# A minibinder against a Streptomyces DUF6415 protein

Our starting design is a helical minibinder of 87 residues that lays its fourth helix across the target, a DUF6415 family natural product biosynthesis protein from an unclassified Streptomyces.

Target: MAASTRADLEGVTALVRATLVPFGRKPSERDIEALTGQLLDRGEELASQVAHLRRAAGALQDWELLRTGGPERGPMGAWTYARALARTVGKMIEVLTEDDDRR

Starting design: MSRREERRERRLRFLRSKQREAMRILRRVGKPEAAEMIRRARTLEEAREALRRISRSPKFPASARAVSVLEDAVDKVIHEIEEERRR

The two are predicted to dock like this:
Amino acid sequence: MAASTRADLEGVTALVRATLVPFGRKPSERDIEALTGQLLDRGEELASQVAHLRRAAGALQDWELLRTGGPERGPMGAWTYARALARTVGKMIEVLTEDDDRR
Amino acid sequence: MSRREERRERRLRFLRSKQREAMRILRRVGKPEAAEMIRRARTLEEAREALRRISRSPKFPASARAVSVLEDAVDKVIHEIEEERRR
Repeated sequence: MAASTRADLEGVTALVRATLVPFGRKPSERDIEALTGQLLDRGEELASQVAHLRRAAGALQDWELLRTGGPERGPMGAWTYARALARTVGKMIEVLTEDDDRR
Repeated sequence: MSRREERRERRLRFLRSKQREAMRILRRVGKPEAAEMIRRARTLEEAREALRRISRSPKFPASARAVSVLEDAVDKVIHEIEEERRR
């Protein structure tokens, strides 16, 4: 069995924290693109893992709207998009973590 | 009008624009109660508190983009104000 399924949450949590930093620590445009790509990849994996959980329904709705909508134009469009993805990934992590805690 | 007053007015216009955008998004996804919470916020801190409540509430799914639009605008304005005070 892949011992890493729940352990991967630490890596995804770190990705979320790296994205949800104050404006004064906003990364370069290249780094924002890298964060966005990682968030999309990891978020799709998480979405499949939480798809059967009723408590994830809201986060999954956010995920689908963000994934299909993409970033907005403007100087903050890419940054705001990455952070919206990170917030949604964080919600999916919380659902998984709370599901474990209810046991 | 002084340059400091011009910057303040530009920031207020920016914040109001992002506030309206967040409200429009929330209404479009069927969450007018959340849009009203944002409309009622009169200070930056009230806006942050409203956004925190919206983002954590099971009543307001589909809110992530709206939260990011306004939260990130508020964060940018706070950063700019802090930068000015250091000069």

The beginning of that helix meets target Asp62 and Glu72, its middle faces target Thr80, Arg83 and Arg87, and its far end rests on the loop carrying target Phe23. All structures and binding outcomes here are computed, not measured. Each variant is compared with the template, the best design so far.

## The central helix and its surroundings

What should we expect from S68D, D72A and D75S? Binder Ser68 hydrogen-bonds to target Ala84 and Arg87, Asp72 pairs with target Arg83 and Arg87, and Asp75 touches target Pro22 and Phe23.

Result: Predicted binding is much impaired, and no reliable pose emerges. A charged side chain may fit poorly in the close quarters at 68, but the three mutations cannot be separated.

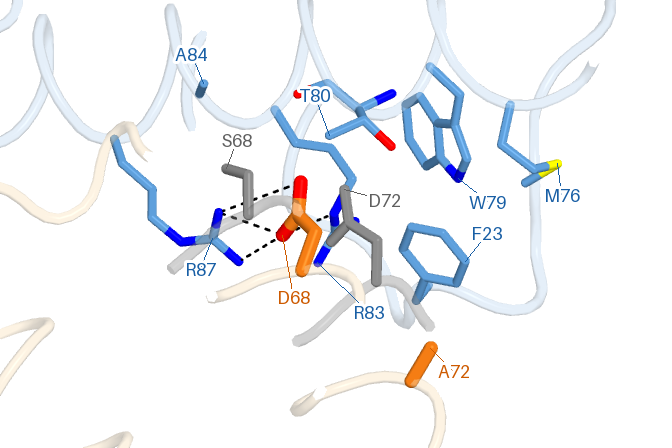
S68D and D72A near target Thr80, Arg83, Ala84 and Arg87, with old side chains gray, new ones orange and target residues blue. The close-ups each come from a single predicted structure, whose polar contacts are dashed; some don't hold up in repeat predictions, and the text doesn't count them.

Is there a penalty for E21I and P61G? Binder Glu21 lies near the like-charged target Glu72, and Pro61 rests against target Gly58.

Result: Yes, a large predicted one. Ile21 only grazes the target, Gly61 makes no lasting contact, and binder Arg65 loses its salt bridge to target Glu72. Glycine may loosen the loop that positions the helix.

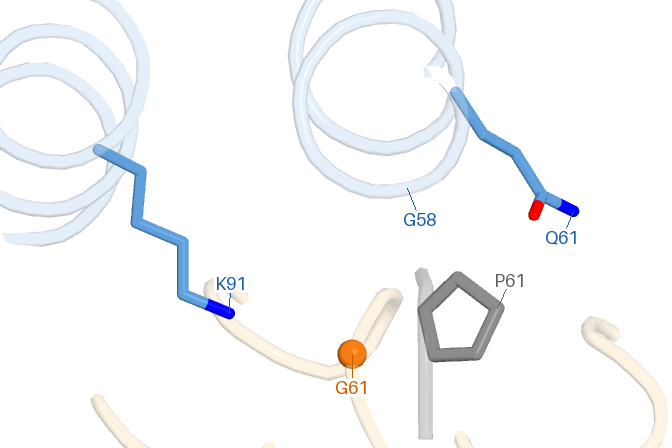
P61G beside target Gly58, Gln61 and Lys91.

If we swap in D72V, H79Y and I81L, is the binder expected to hold on differently? Binder Asp72 bridges the two target arginines, His79 lies on target Phe23 and Gly24, and Ile81 has no steady contact.

Result: Yes, it is predicted to hold better, and this becomes the template. Val72 packs against target Trp79 and Thr80, Tyr79 keeps the loop contacts, and Leu81 stays off the interface. Binder Glu71 gains a salt bridge to target Arg83, while Ser68 shifts its hydrogen bonding to the backbone of target Thr80. Plausibly, valine adds nonpolar contact while its neighbor supplies the charge, though no mutation is isolated.

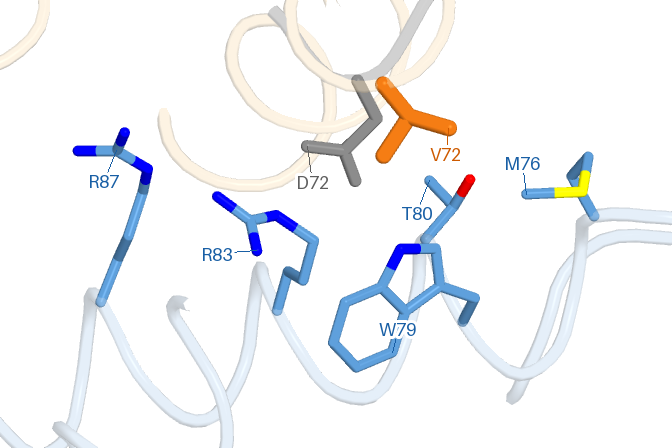
D72V among target Met76, Trp79, Thr80, Arg83 and Arg87.

How would E21Y, S55Q and E71R change engagement? Binder Glu21 is near target Glu72, Ser55 brushes target Arg87, and Glu71 pairs with target Arg83 and Arg87.

Result: Predicted engagement weakens sharply, leaving no dependable pose. Placing an arginine opposite two arginines is the likeliest cause.

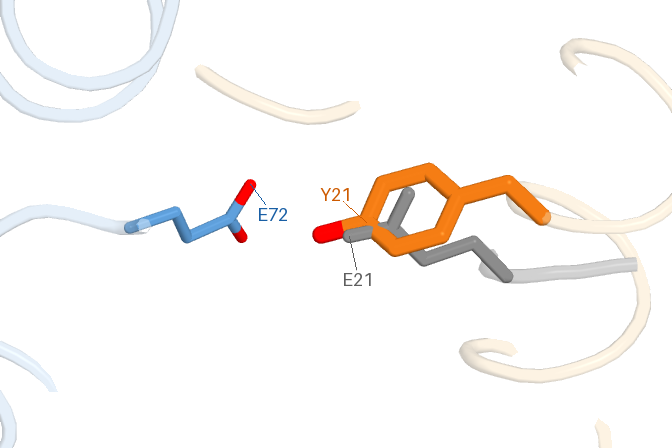
E21Y near target Glu72, with the variant laid onto the earlier pose.

A colleague thinks the variant with R65I, S68Q and K76E will have poorer predicted binding than the template; is that so? Binder Arg65 contacts target Leu66, Gly70 and Glu72, Ser68 nestles against target Thr80 and Ala84, and Lys76 lies on target Phe23.

Result: The prediction agrees, by a wide margin. Ile65 keeps only target Leu66, Gln68 reaches to target Arg83, and Glu76 stays on Phe23. Losing the salt bridge and hydrogen bond at 65 probably matters, and glutamine may crowd position 68.

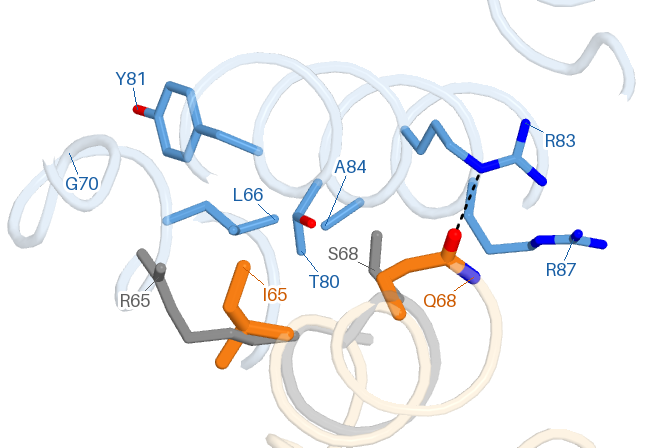
R65I and S68Q near target Leu66, Gly70, Thr80, Arg83 and Ala84.

What is the outlook for P61R, A62G and S68A? Binder Pro61 touches target Gly58, Ala62 touches target Gln61, and Ser68 hydrogen-bonds to target Thr80.

Result: Computed binding is comparable, so the template stays. Arg61 still meets target Gly58, Gly62 bonds through its backbone to target Asp62, and Ala68 packs on target Thr80 and Ala84. Small size seems more important at 68 than the hydroxyl.

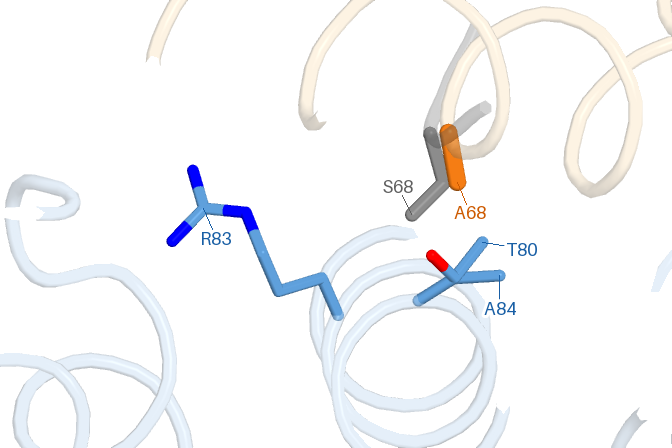
S68A beside target Thr80, Arg83 and Ala84.

## Behind the binding face

Do A47K and I78L carry a penalty? Neither binder Ala47, in the third helix, nor Ile78, in the fourth, steadily touches the target.

Result: No, they bring a predicted gain and join the template. The new residues also stay clear of the target, so contacts do not explain the improvement. An effect on the binder's own fold is possible.

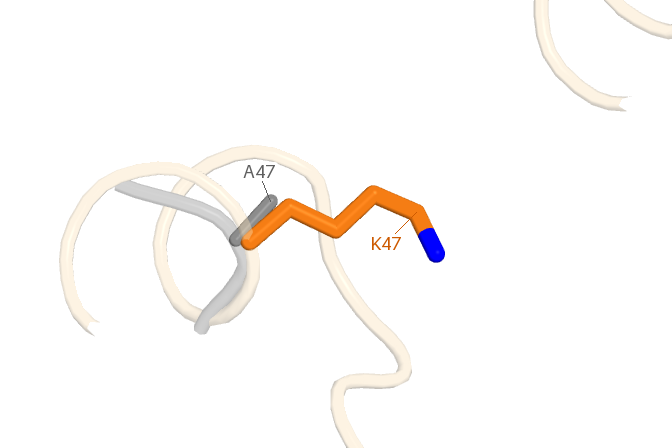
A47K, with no target residue close enough to be drawn.

## The arginine pair and the Phe23 loop

Does the modelled grip change with A62M, E71D and K76Y? Binder Ala62 contacts target Gln61 and Asp62, Glu71 bridges target Arg83 and Arg87, and Lys76 rests on target Phe23.

Result: Yes, the modelled grip is far weaker, with no convincing pose. Aspartate keeps the charge but may be too short, and either bulky newcomer could also interfere.

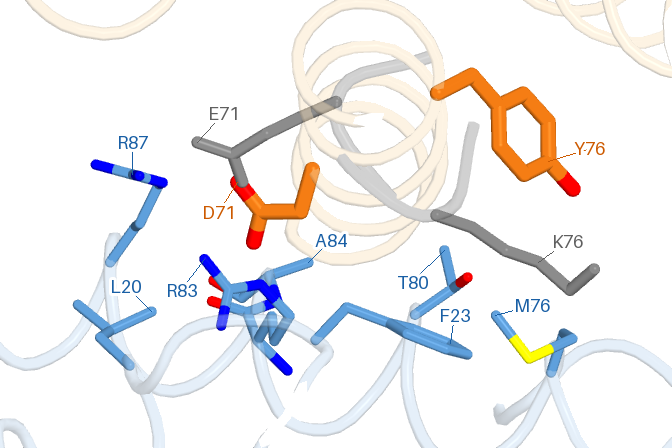
E71D and K76Y, laid onto the earlier pose, near target Phe23, Met76, Arg83 and Arg87.

What would E21L, D75E and Y79E do to engagement? Binder Glu21 neighbors target Glu72, Asp75 hydrogen-bonds to the backbone of target Phe23, and Tyr79 covers target Phe23 and Gly24.

Result: Predicted engagement falls steeply. Both new glutamates touch target Phe23, but the hydrogen bond and the Gly24 contact are gone, and Leu21 hardly reaches the target. The loop may favor a short hydrogen-bonding group alongside a flat ring.

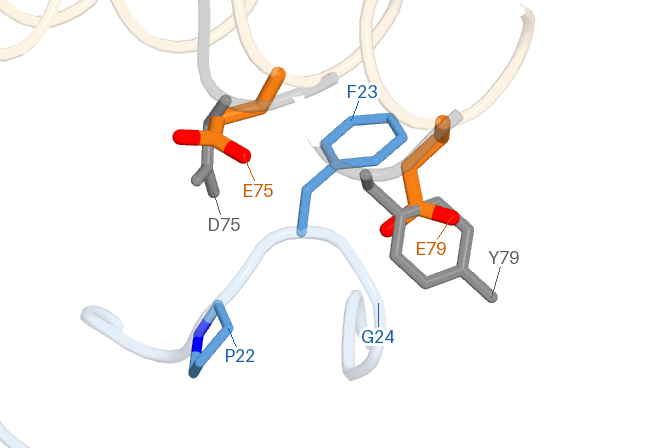
Y79E and D75E beside target Pro22, Phe23 and Gly24.

Would a colleague be justified in expecting poorer binding from E21L and E71K? Binder Glu21 again faces target Glu72, and Glu71 holds the target's arginine pair.

Result: Yes, computed binding is much poorer. Lys71 sits near the like-charged target Arg83, and Leu21 makes little contact. Binder Lys18 picks up target Glu72 while Arg65 lets it go. Charge reversal at 71 is again a suspect, though Leu21 may contribute.

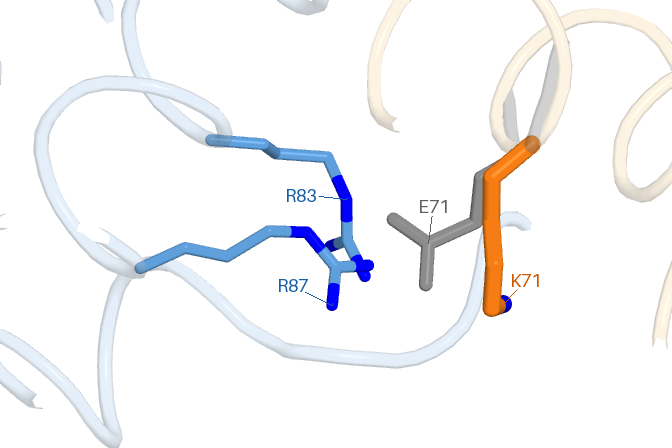
E71K facing target Arg83 and Arg87.

What do you predict for R65F and K76R? Binder Arg65 reaches target Leu66, Gly70 and Glu72, while Lys76 touches target Phe23.

Result: Binding is expected to be impaired. Phe65 packs against target Leu66 and Thr80, and Arg76 adds target Met76. The extra packing apparently cannot replace the polar bonds of Arg65.

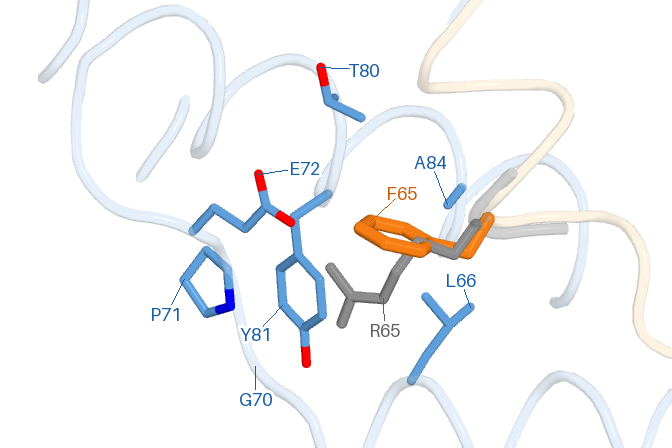
R65F among target Leu66, Gly70, Glu72 and Thr80.

Is there a cost to E71R with K76E? Binder Glu71 pairs with the target arginines, and Lys76 lies against target Phe23.

Result: Yes, a heavy predicted cost, and the pose changes. Glu76 now takes target Arg83 and Arg87, while Arg71 meets target Asp62 and Leu65. The binder seems to move to satisfy its charges, at the expense of overall fit.

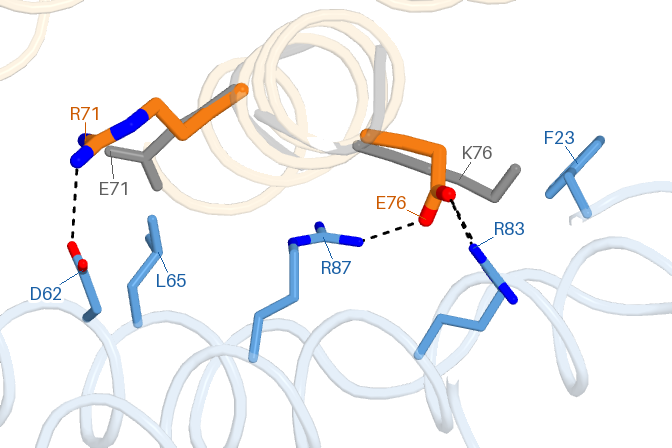
K76E and E71R near target Phe23, Asp62, Arg83 and Arg87, with the old binder laid onto the new pose.

## Around target Asp62 and Thr80

Would the binder be expected to hold differently with A64L and R65K? Binder Ala64 packs on target Asp62 and bonds to it through the backbone, and Arg65 contacts target Leu66, Gly70 and Glu72.

Result: Not really; the predicted hold is similar, and the template stays. Leu64 extends to target Arg87, Thr88 and Lys91 with no net gain. Lys65 drops the Gly70 bond but keeps the salt bridge, suggesting that positive charge is the main need there.

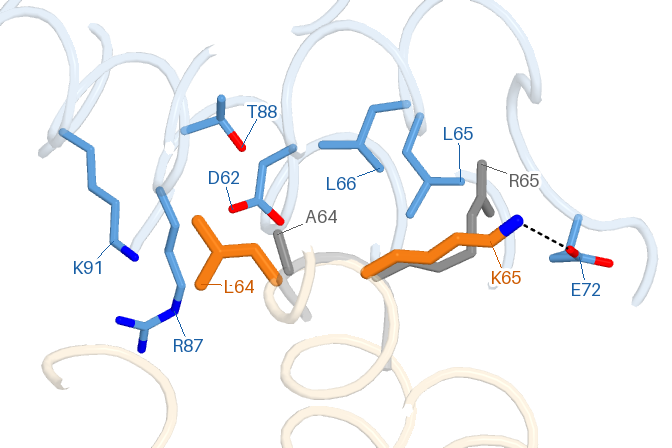
R65K and A64L near target Asp62, Leu66, Glu72, Arg87, Thr88 and Lys91.

How does engagement respond to A64K and V72A? Binder Ala64 sits on target Asp62, and Val72 contacts target Met76, Trp79 and Thr80.

Result: It weakens greatly in the prediction, and no trustworthy pose remains. Lysine may be repelled by target Arg87 and Lys91, which leucine could touch without an evident penalty.

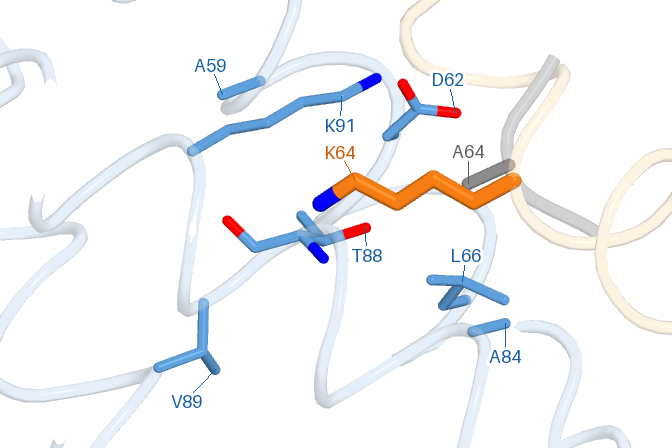
A64K, laid onto the earlier pose, near target Asp62, Thr88 and Lys91.

Suppose a colleague says A62G, V69L and V72A weaken predicted binding; do you agree? Binder Ala62 touches target Gln61 and Asp62, Val69 touches target Thr80, and Val72 spans target Met76, Trp79 and Thr80.

Result: No, predicted binding is comparable. Gly62 keeps its backbone bond to target Asp62, Leu69 skims target Thr80, and Ala72 still packs there. These positions appear to have some latitude.

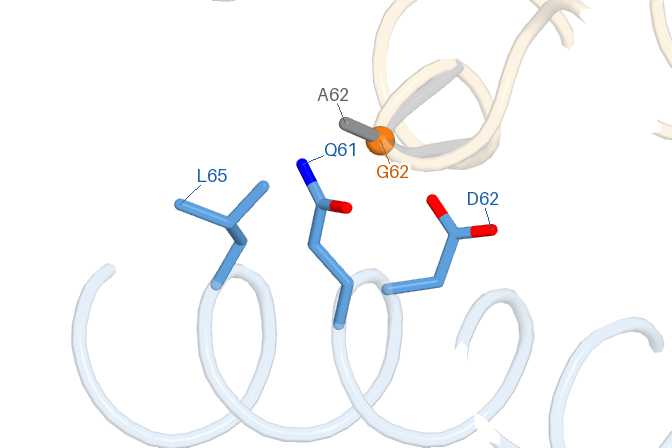
A62G beside target Gln61, Asp62 and Leu65.

What should follow from E21Q and V72A? Binder Glu21 is close to target Glu72, and Val72 fills the patch around target Trp79.

Result: Modelled binding is again comparable. Gln21 hydrogen-bonds to target Glu72, while Ala72 makes only faint contacts, so a gain and a loss could be cancelling. Still, alanine has twice been tolerated at 72, which points to Lys64 as the earlier problem.

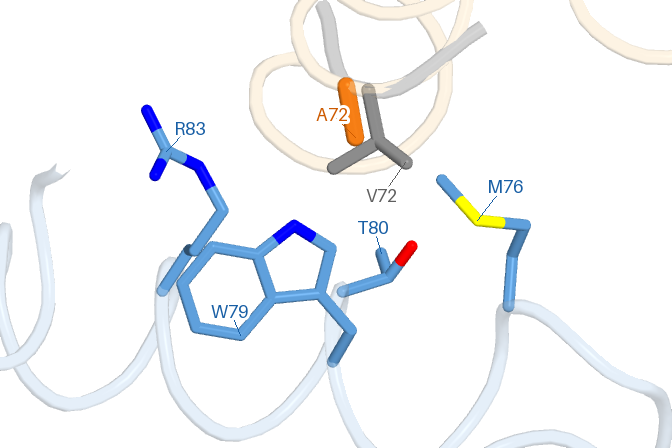
V72A near target Met76, Trp79, Thr80 and Arg83.

Is a penalty attached to L51A, S63I and V72A? Binder Leu51 has no steady target contact, Ser63 bonds through its backbone to target Asp62, and Val72 occupies the same patch.

Result: Yes, a penalty is predicted. Ile63 keeps the backbone bond and Ala72 again makes slight contact, so the interface explains little. Ala51 may weaken the binder's core, or Ile63 may start the helix less well than serine.

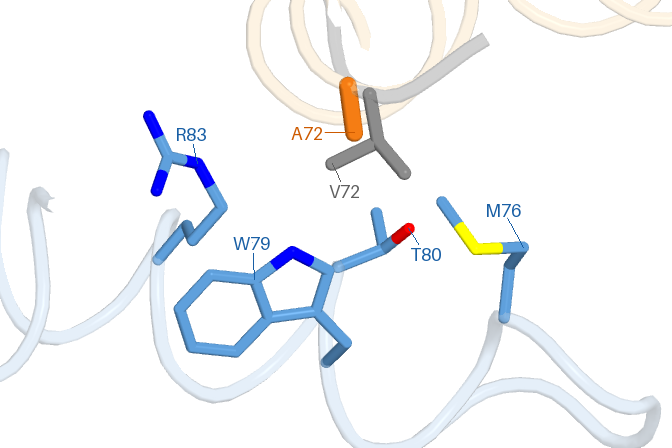
V72A facing target Met76, Trp79, Thr80 and Arg83.

## What the target wants

The best design carries A47K, D72V, I78L, H79Y and I81L. Its modelled interface is confident, and it is predicted to bind far better than the start.

Final design: MSRREERRERRLRFLRSKQREAMRILRRVGKPEAAEMIRRARTLEEKREALRRISRSPKFPASARAVSVLEVAVDKVLYELEEERRR

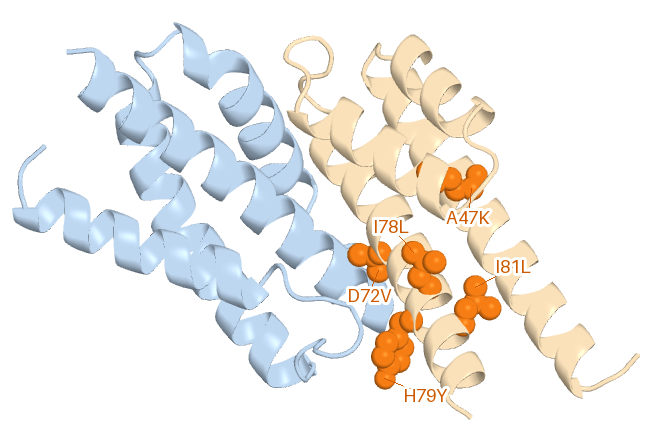
The whole final complex, with the target pale blue, the binder pale orange and side chains that differ from the start as orange spheres.

Because mutations came in groups, the lessons for single positions are inferences. The predictions favor glutamate at binder position 71 facing target Arg83 and Arg87, and arginine or lysine at 65 facing target Glu72. Between them, they favor a small residue at 68 and a compact nonpolar one at 72, both against target Thr80. At the ends of the helix, the binder backbone from 62 to 64 bonds to target Asp62, while Asp75, Lys76 and a ring at 79 cover target Phe23.

The predictions disfavor positive charge at 64 or 71, hydrophobic replacements at 65, and larger or charged residues at 68. Variants with a hydrophobic residue at 21 or glutamate around the target's Phe23 loop also fare poorly. Extra contacts alone do not ensure better predicted binding, and residues away from the interface can still matter.